# Fitting a nanobody to a thioredoxin domain

A phenylalanine stands directly before the Cys-Glu-Pro-Cys motif of our target, a thioredoxin domain-containing protein from Nocardioidaceae. Its ring is a useful landmark in a site built mostly from loops. The binder is a 112-residue nanobody. Every structure and binding outcome here is computed, not measured.

Target sequence: MSRPGLRGAFLTALLVASLTACTSDDGGGFDVRPPDVQVDTPELRRVKARIGMEDCEPGTGQPVEGGLPELTLPCLGGGPEVELSSLRGPLVINLWQAFCEPCRDEMPVLEEFHQQYADRVRIVGVDFNDVNPEGAMALAEETGATYPSVADPGGELMGESTFAVARRGLPAFVFVDADGVVVGQDSGGVESMDELKGLVAEHLGVDL

Starting nanobody: EVQLVESGGGLVQAGGSLRLSCVASGIPLGNYFMAWYRQPPGNERDWVATIGFVNTFYADSVKGRFTVSRDNAKNTLYLQMNSLEPEDTATYYCWDPYRRIWGQGTLVTVSS

Modelled complex:
């Protein structure tokens, strides 16, 4: 039997593998990898159903200049994934996570807004940089939040200029107009419906 | 239970360098993003830099001069400050943005 081309492929494969190994990691300074976190498990689906958290709605738009990034995020607790660049406003994106005490304090205000005004201005949460989806769902249950959330356990949105506010801390808001353009970013921590409506009027031009 | 302790501040001439440290206790730093802030005399605290899992971000005023890093084995956050200017004079704080925990701060004074 003649020798298969495995010996020739071996030499070529070693050269490719060496080049690939030389390009692994991060000019960022140390060996940190995004976590592998499952945000859609049978347990999480049961909790989501119990609290009545809405499924995420995929958008139908195309990417726009100055709009949300081309990034597909899973729905927290299961449901349809969301390509962020497909979303259209008037939209308030709220970045939160399980360990965030000021997020906990404001979420009842966000839920009240959702119940009263979702037909005018939608809320979409982002469970941001959160490796504890069980804790995130427990927080949503505690605060009564029923508006949908996507999950970004790796904090990928931190790299996007339209989410630069997230680099400073949570909670945070990103405002998206009807054309899909990000028209504002602001720190969260609202204490009242009047304060939240003020931010909506300021960034989206919607008087509620 | 969670504590952040800064050190490494001091007096330095313009154009000089300092390296600040922030030692964390009560949490492992490896899976959290952390930030540096500074408070110039008589002013509010200003954001300086953030380190996440794979990314670092800087205020425009410090880009190219400051570098944030961490050593997970020492549970320590660093801020390397080069080409210091008098406008960099401030008390520098490390910040856990999720738990809203500040360190005690370390004073940096940049003389002309």

Numbering runs sequentially along each chain, not by an antibody scheme. Each candidate is made from and compared with the working design, the best one so far.

## Candidate 1

We change phenylalanine 33 to aspartate in CDR1 and arginine 100 to tyrosine in CDR3. With this pair, the binder is predicted to hold the target more tightly.

Binder Phe33 lies against target Phe128, Asn129 and Met158, whereas aspartate hydrogen-bonds to Asn129. Binder Tyr100 keeps the arginine's contact with target Pro102 and adds packing and hydrogen bonds at target Leu170 and Gly188, bonding to their backbone.

The pose also shifts. Binder Tyr37 replaces Thr50 in bonding to the backbone of target Arg167, binder Thr50 moves onto target Met158, and binder Trp47 trades target Arg168 for Arg167. The new hydrogen bonds plausibly help, but neither change can take sole credit. Both carry forward.

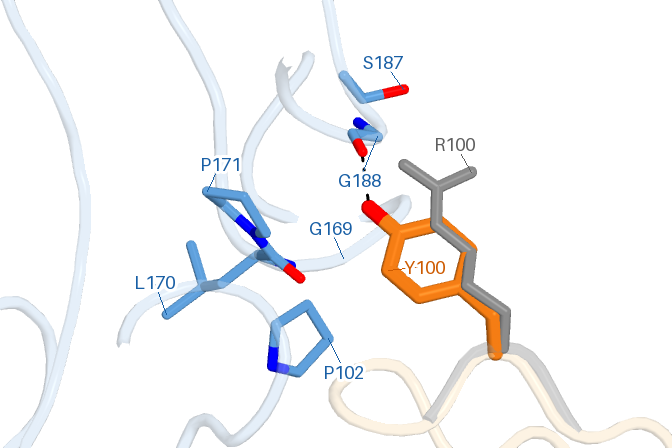
Arginine 100 (gray, overlaid on the new pose) to tyrosine (orange), with target residues including Pro102, Leu170 and Gly188 in blue. The close-ups each come from a single predicted structure, whose polar contacts are dashed; the discussion ignores those that don't recur across predictions.

## Candidate 2

Under glycine 52 to tyrosine and phenylalanine 53 to glutamine, both in CDR2, predicted affinity moves sharply downward. In the working design, Gly52 grazes target Asn129 and binder Phe53 rests on target Val131. The variant cannot be placed reliably, so the cause is unresolved.

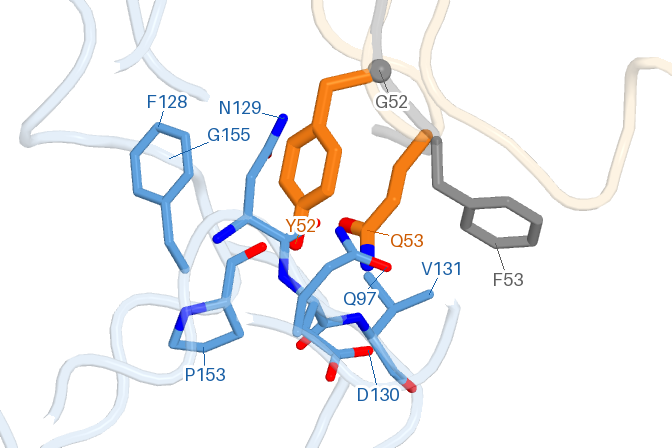
Glycine 52 to tyrosine and phenylalanine 53 to glutamine, overlaid on the earlier pose near target Asn129 and Val131.

## Candidate 3

My read on glycine 52 to tyrosine with asparagine 55 to tyrosine: probably a large loss in computed affinity. Binder Asn55, in CDR2, touches target Val32 and Arg33 and hydrogen-bonds to the backbone of target Arg33 and Gly154. Added rings may crowd this arrangement, though no trustworthy pose confirms it.

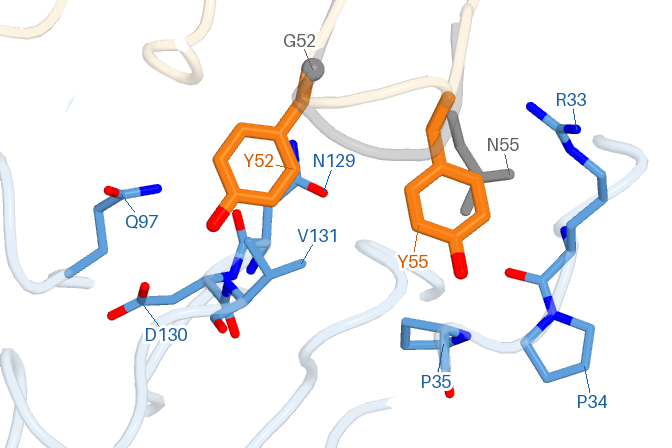
Glycine 52 and asparagine 55 to tyrosines, overlaid on the earlier pose near target Arg33 and Asn129.

## Candidate 4

Relative to the working design, asparagine 31 to aspartate is predicted to strongly disfavor complex formation. This CDR1 residue only brushes target Phe99, and the variant has no dependable pose. Aspartate adds negative charge at similar size, but that faint contact does not explain the loss.

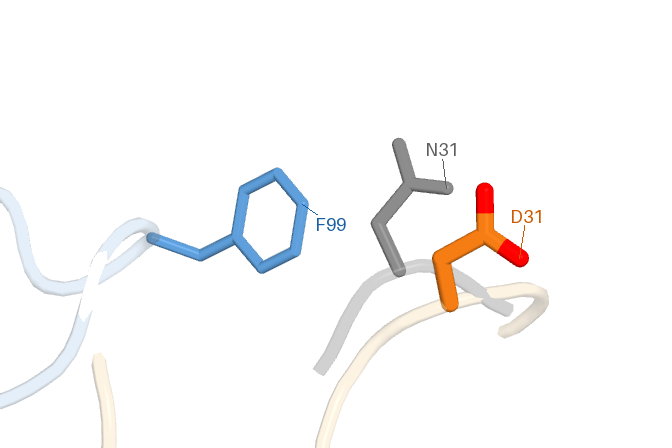
Asparagine 31 to aspartate, beside target Phe99.

## Candidate 5

Once we change phenylalanine 53 to glutamine and tyrosine 98 to asparagine, the binder is predicted to bind about as before. Binder Gln53 retains target Val131 and adds target Phe99. In CDR3, Tyr98 hydrogen-bonds to target Gln97 and lies against it and target Leu170, while the shorter asparagine only skims target Cys100, Pro102 and Leu170. The changes could be neutral or could cancel. The working design stays.

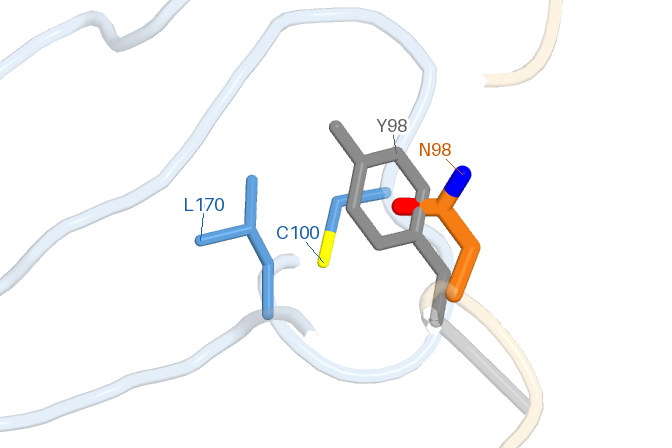
Tyrosine 98 to asparagine, with the old binder overlaid on the new pose near target Cys100 and Leu170.

## Candidate 6

Under glycine 52 to tyrosine alone, modelled affinity moves downward. Where glycine hardly reaches target Asn129, tyrosine contacts target Pro34, Asn129, Gly154 and Gly155 and bonds to the backbone of Asn129 and Pro153.

However, the pose shifts. Binder Asn31 and Phe53 gain target Val32, and Phe53 also meets target Arg33. Binder Val54 loses target Pro35, and binder Asn55 loses target Val32 and its bond to target Arg33. The ring apparently gains its contacts at its neighbors' expense.

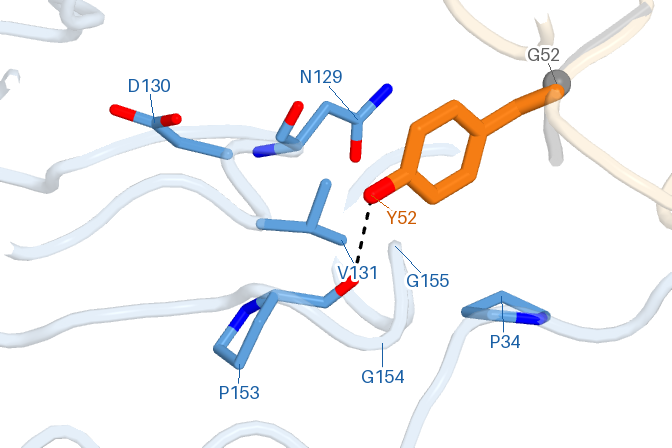
Glycine 52 to tyrosine, with the old binder overlaid on the new pose near target Pro34, Asn129 and Pro153.

## Candidate 7

Here's my read on phenylalanine 53 to glutamine with asparagine 55 to tyrosine: probably a steep loss in predicted affinity. These positions normally meet target Val131 and the backbone of target Arg33 and Gly154, respectively. No reliable pose emerges. Since candidate 5 tolerates the glutamine, suspicion falls on the tyrosine.

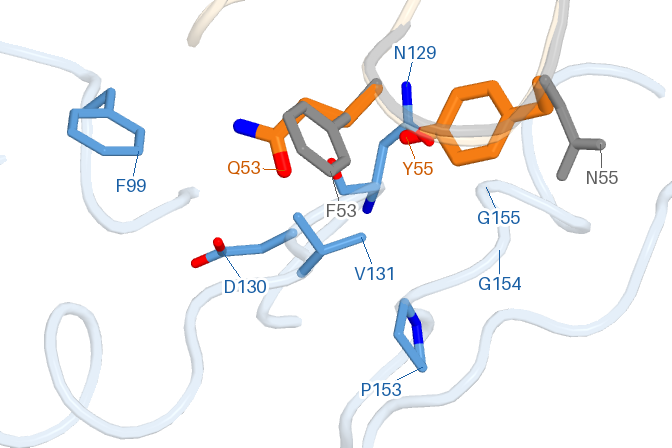
Phenylalanine 53 to glutamine and asparagine 55 to tyrosine, overlaid on the earlier pose near target Val131 and Gly154.

## Candidate 8

On its own, asparagine 55 to tyrosine seems to strongly disfavor the modelled complex. Its new contacts are uncertain, but this change alone suffices for the loss. A compact amide can both donate and accept hydrogen bonds, and a bulky phenol probably cannot bridge target Arg33 and Gly154 in its place.

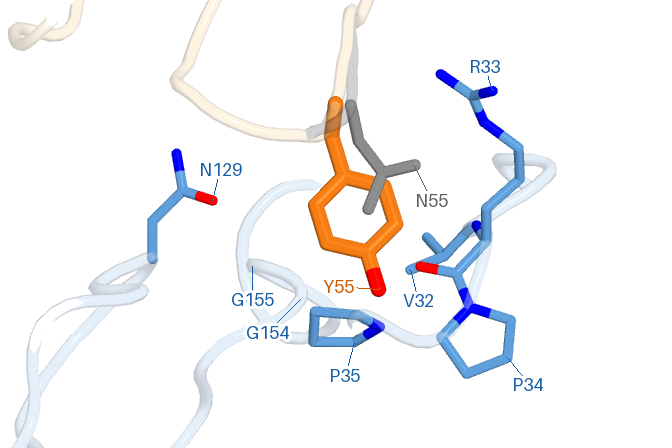
Asparagine 55 to tyrosine, overlaid on the earlier pose near target Val32, Arg33 and Gly154.

## Candidate 9

With asparagine 55 to tyrosine and tyrosine 98 to asparagine, the binder is expected to bind far more loosely. This replaces the hydrogen-bonding partners of target Arg33, Gly154 and Gln97, and no convincing pose results. The change at binder position 55 could account for the loss by itself.

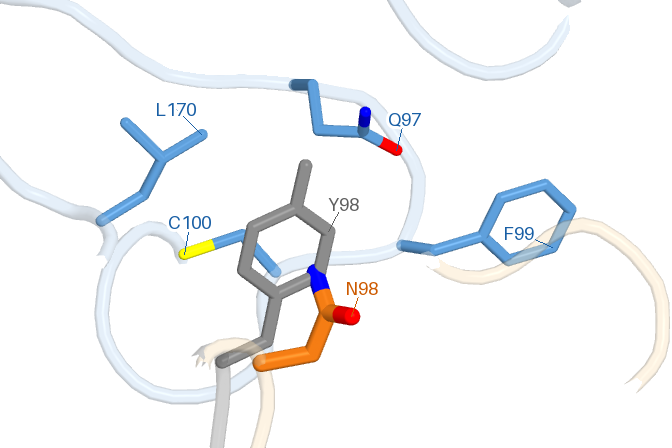
Tyrosine 98 to asparagine, overlaid on the earlier pose near target Gln97 and Leu170.

## Candidate 10

Under phenylalanine 53 to tryptophan and proline 97 to tyrosine, computed affinity falls steeply. Binder Pro97, in CDR3, shares a backbone-to-backbone hydrogen bond with target Leu170. Losing proline's rigidity may disturb that bond, or tryptophan may crowd target Val131. With the placement uncertain and the changes paired, we cannot tell.

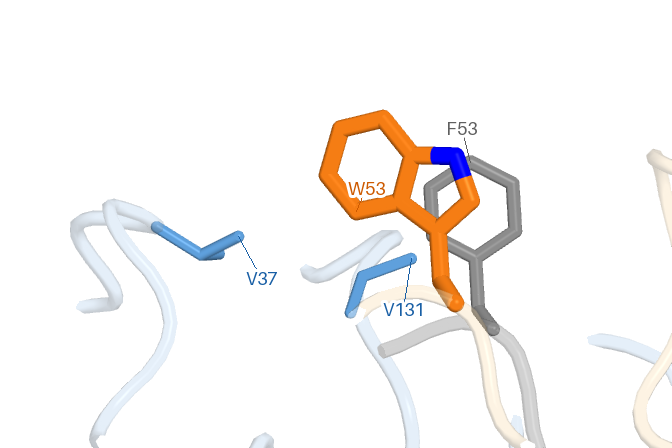
Phenylalanine 53 to tryptophan, near target Val37 and Val131.

## Candidate 11

My read on glycine 52 to glutamine with asparagine 55 to phenylalanine: probably a large loss in modelled affinity. Glutamine adds bulk near target Asn129, and phenylalanine's side chain cannot hydrogen-bond to target Arg33 or Gly154. Either could matter, but there is no secure pose to inspect.

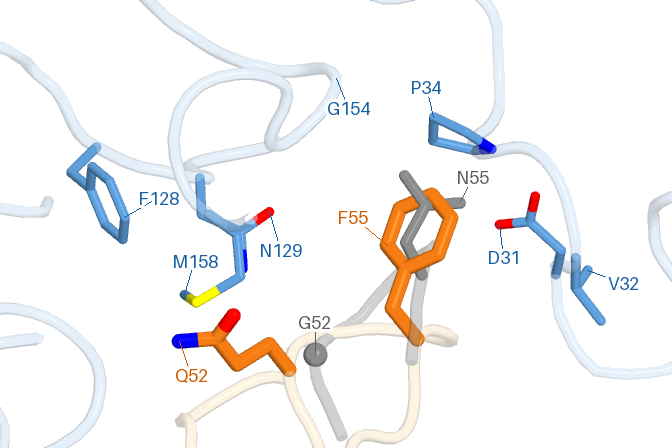
Glycine 52 to glutamine and asparagine 55 to phenylalanine, near target Val32, Asn129 and Gly154.

## Candidate 12

Relative to the working design, tyrosine 100 to phenylalanine is predicted to greatly disfavor complex formation. Only a hydroxyl is removed, yet the binder no longer docks convincingly. This suggests that the tyrosine's bonds to the backbone of target Leu170 and Gly188 supply something the ring alone cannot.

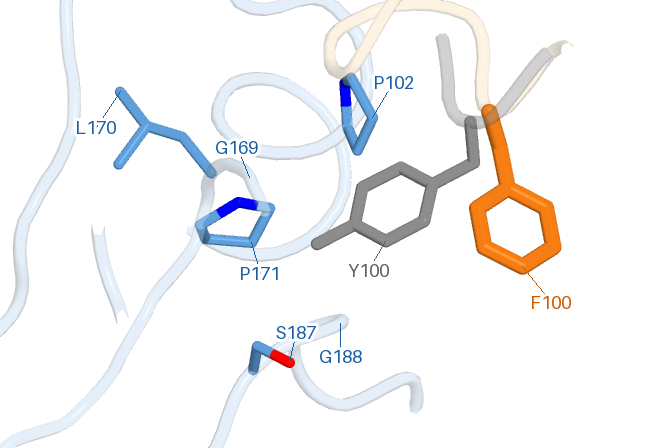
Tyrosine 100 to phenylalanine, overlaid on the earlier pose near target Leu170 and Gly188.

## Candidate 13

Once we change tyrosine 58 to valine in CDR2, the binder is predicted to bind much more loosely. The tyrosine makes only glancing contact with target Phe30, and the variant's placement is unclear. Contacts do not explain this result, though the ring might support the binder's own loop.

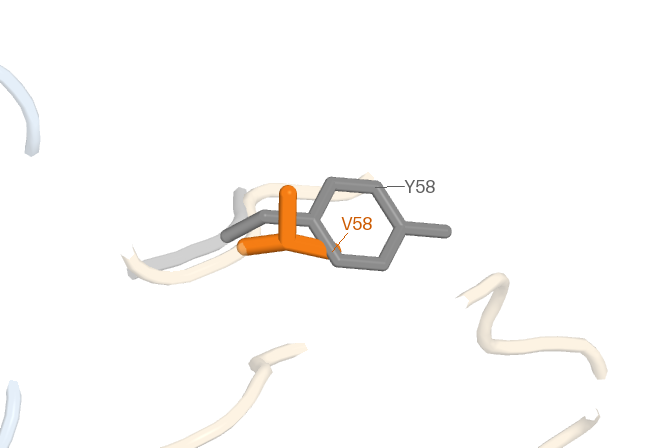
Tyrosine 58 to valine, overlaid on the earlier pose, with no target residue close enough to draw.

## Candidate 14

Under tyrosine 58 to phenylalanine and tyrosine 100 to leucine, expected affinity drops sharply. No credible pose is found. Leucine offers no side-chain hydrogen bond to target Leu170 or Gly188, which fits candidate 12. The effect of the change near target Phe30 cannot be separated out.

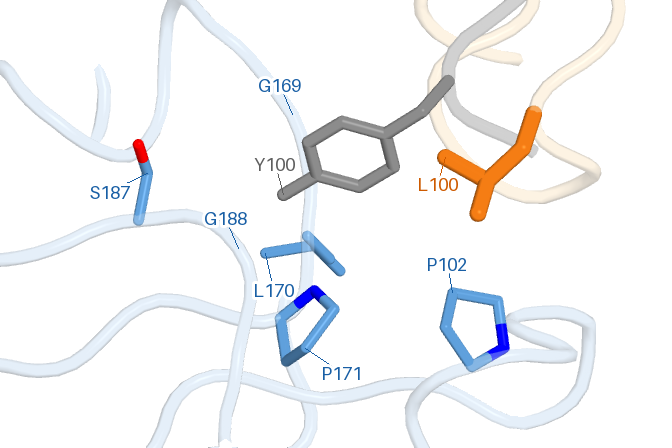
Tyrosine 100 to leucine, near target Pro102, Leu170 and Gly188.

## Candidate 15

Here's my read on phenylalanine 57 to tryptophan with arginine 99 to lysine: probably a loss in predicted affinity. Binder Phe57, in CDR2, nestles against target Phe30, Gly155 and Met158, while binder Arg99, in CDR3, has no consistent partner. The larger ring may fit poorly, but the pose is doubtful and lysine could contribute.

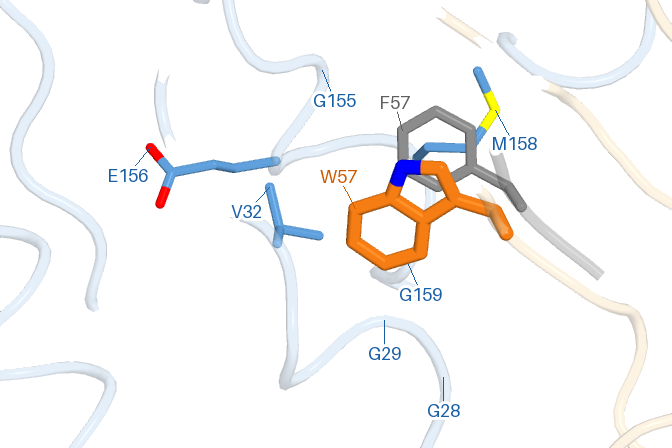
Phenylalanine 57 to tryptophan, near target Val32, Gly155 and Met158.

## Candidate 16

Against the working design, tyrosine 100 to asparagine seems to strongly disfavor the computed complex. The new contacts cannot be established. Asparagine can hydrogen-bond, but it is probably too short to reach target Leu170 and Gly188, and it lacks the ring's packing surface.

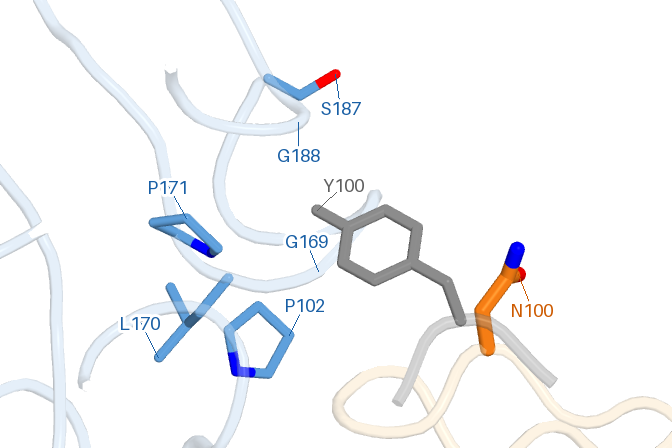
Tyrosine 100 to asparagine, near target Pro102, Leu170 and Gly188.

## Candidate 17

With phenylalanine 53 to glutamine alone, the binder is predicted to bind far more tightly. Both side chains rest on target Val131, while binder Tyr100 switches a hydrogen bond from the backbone of target Leu170 to that of Gly169. These small differences do not explain so large a gain. In hindsight, tyrosine 98 to asparagine probably cancels this benefit in candidate 5. The glutamine carries forward.

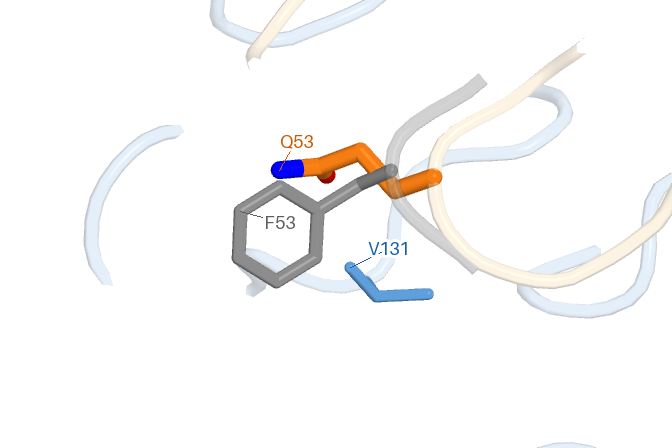
Phenylalanine 53 to glutamine, beside target Val131.

## The resulting design

Candidate 17 is the best overall, carrying phenylalanine 33 to aspartate, phenylalanine 53 to glutamine and arginine 100 to tyrosine. It is predicted to bind far better than the starting nanobody, with moderate confidence in the modelled interface.

Final sequence: EVQLVESGGGLVQAGGSLRLSCVASGIPLGNYDMAWYRQPPGNERDWVATIGQVNTFYADSVKGRFTVSRDNAKNTLYLQMNSLEPEDTATYYCWDPYRYIWGQGTLVTVSS

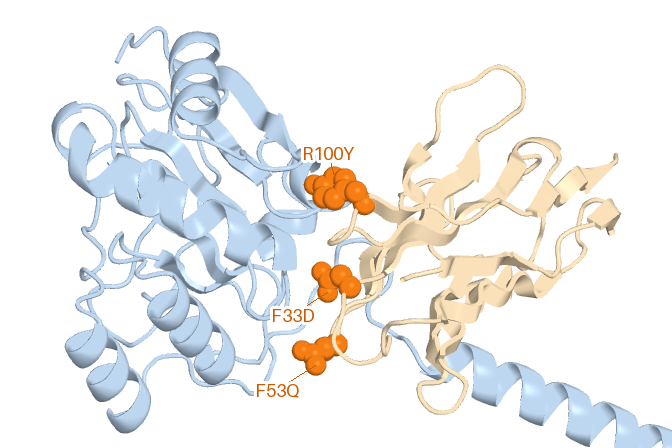
The final complex, with the target pale blue, the binder pale orange and the changed side chains as orange spheres.

## What this target wants

The predictions favor a binder that hydrogen-bonds to the target's exposed backbone. Tyrosine at binder position 100 reaches target Gly169 and Gly188, apparently needing both its length and its hydroxyl. Compact asparagine at binder position 55 bridges target Arg33 and Gly154. Binder Tyr37, Trp95 and Pro97 bond along the backbone of target Arg167, Arg168 and Leu170, respectively, though none is tested alone.

Around these, the models favor glutamine at binder position 53 beside target Val131 and tyrosine at 98 beside target Gln97 and Phe99. They retain binder Phe57 against the nonpolar target Phe30, Val32 and Met158. Binder Asp33 pairs with target Asn129, although its separate value is unknown.

The predictions argue against bulk at binder position 52, aromatic rings at 55, and phenylalanine, leucine or asparagine at 100. They also disfavor aspartate at 31 and valine at 58, so a light contact does not mean a position is free to change.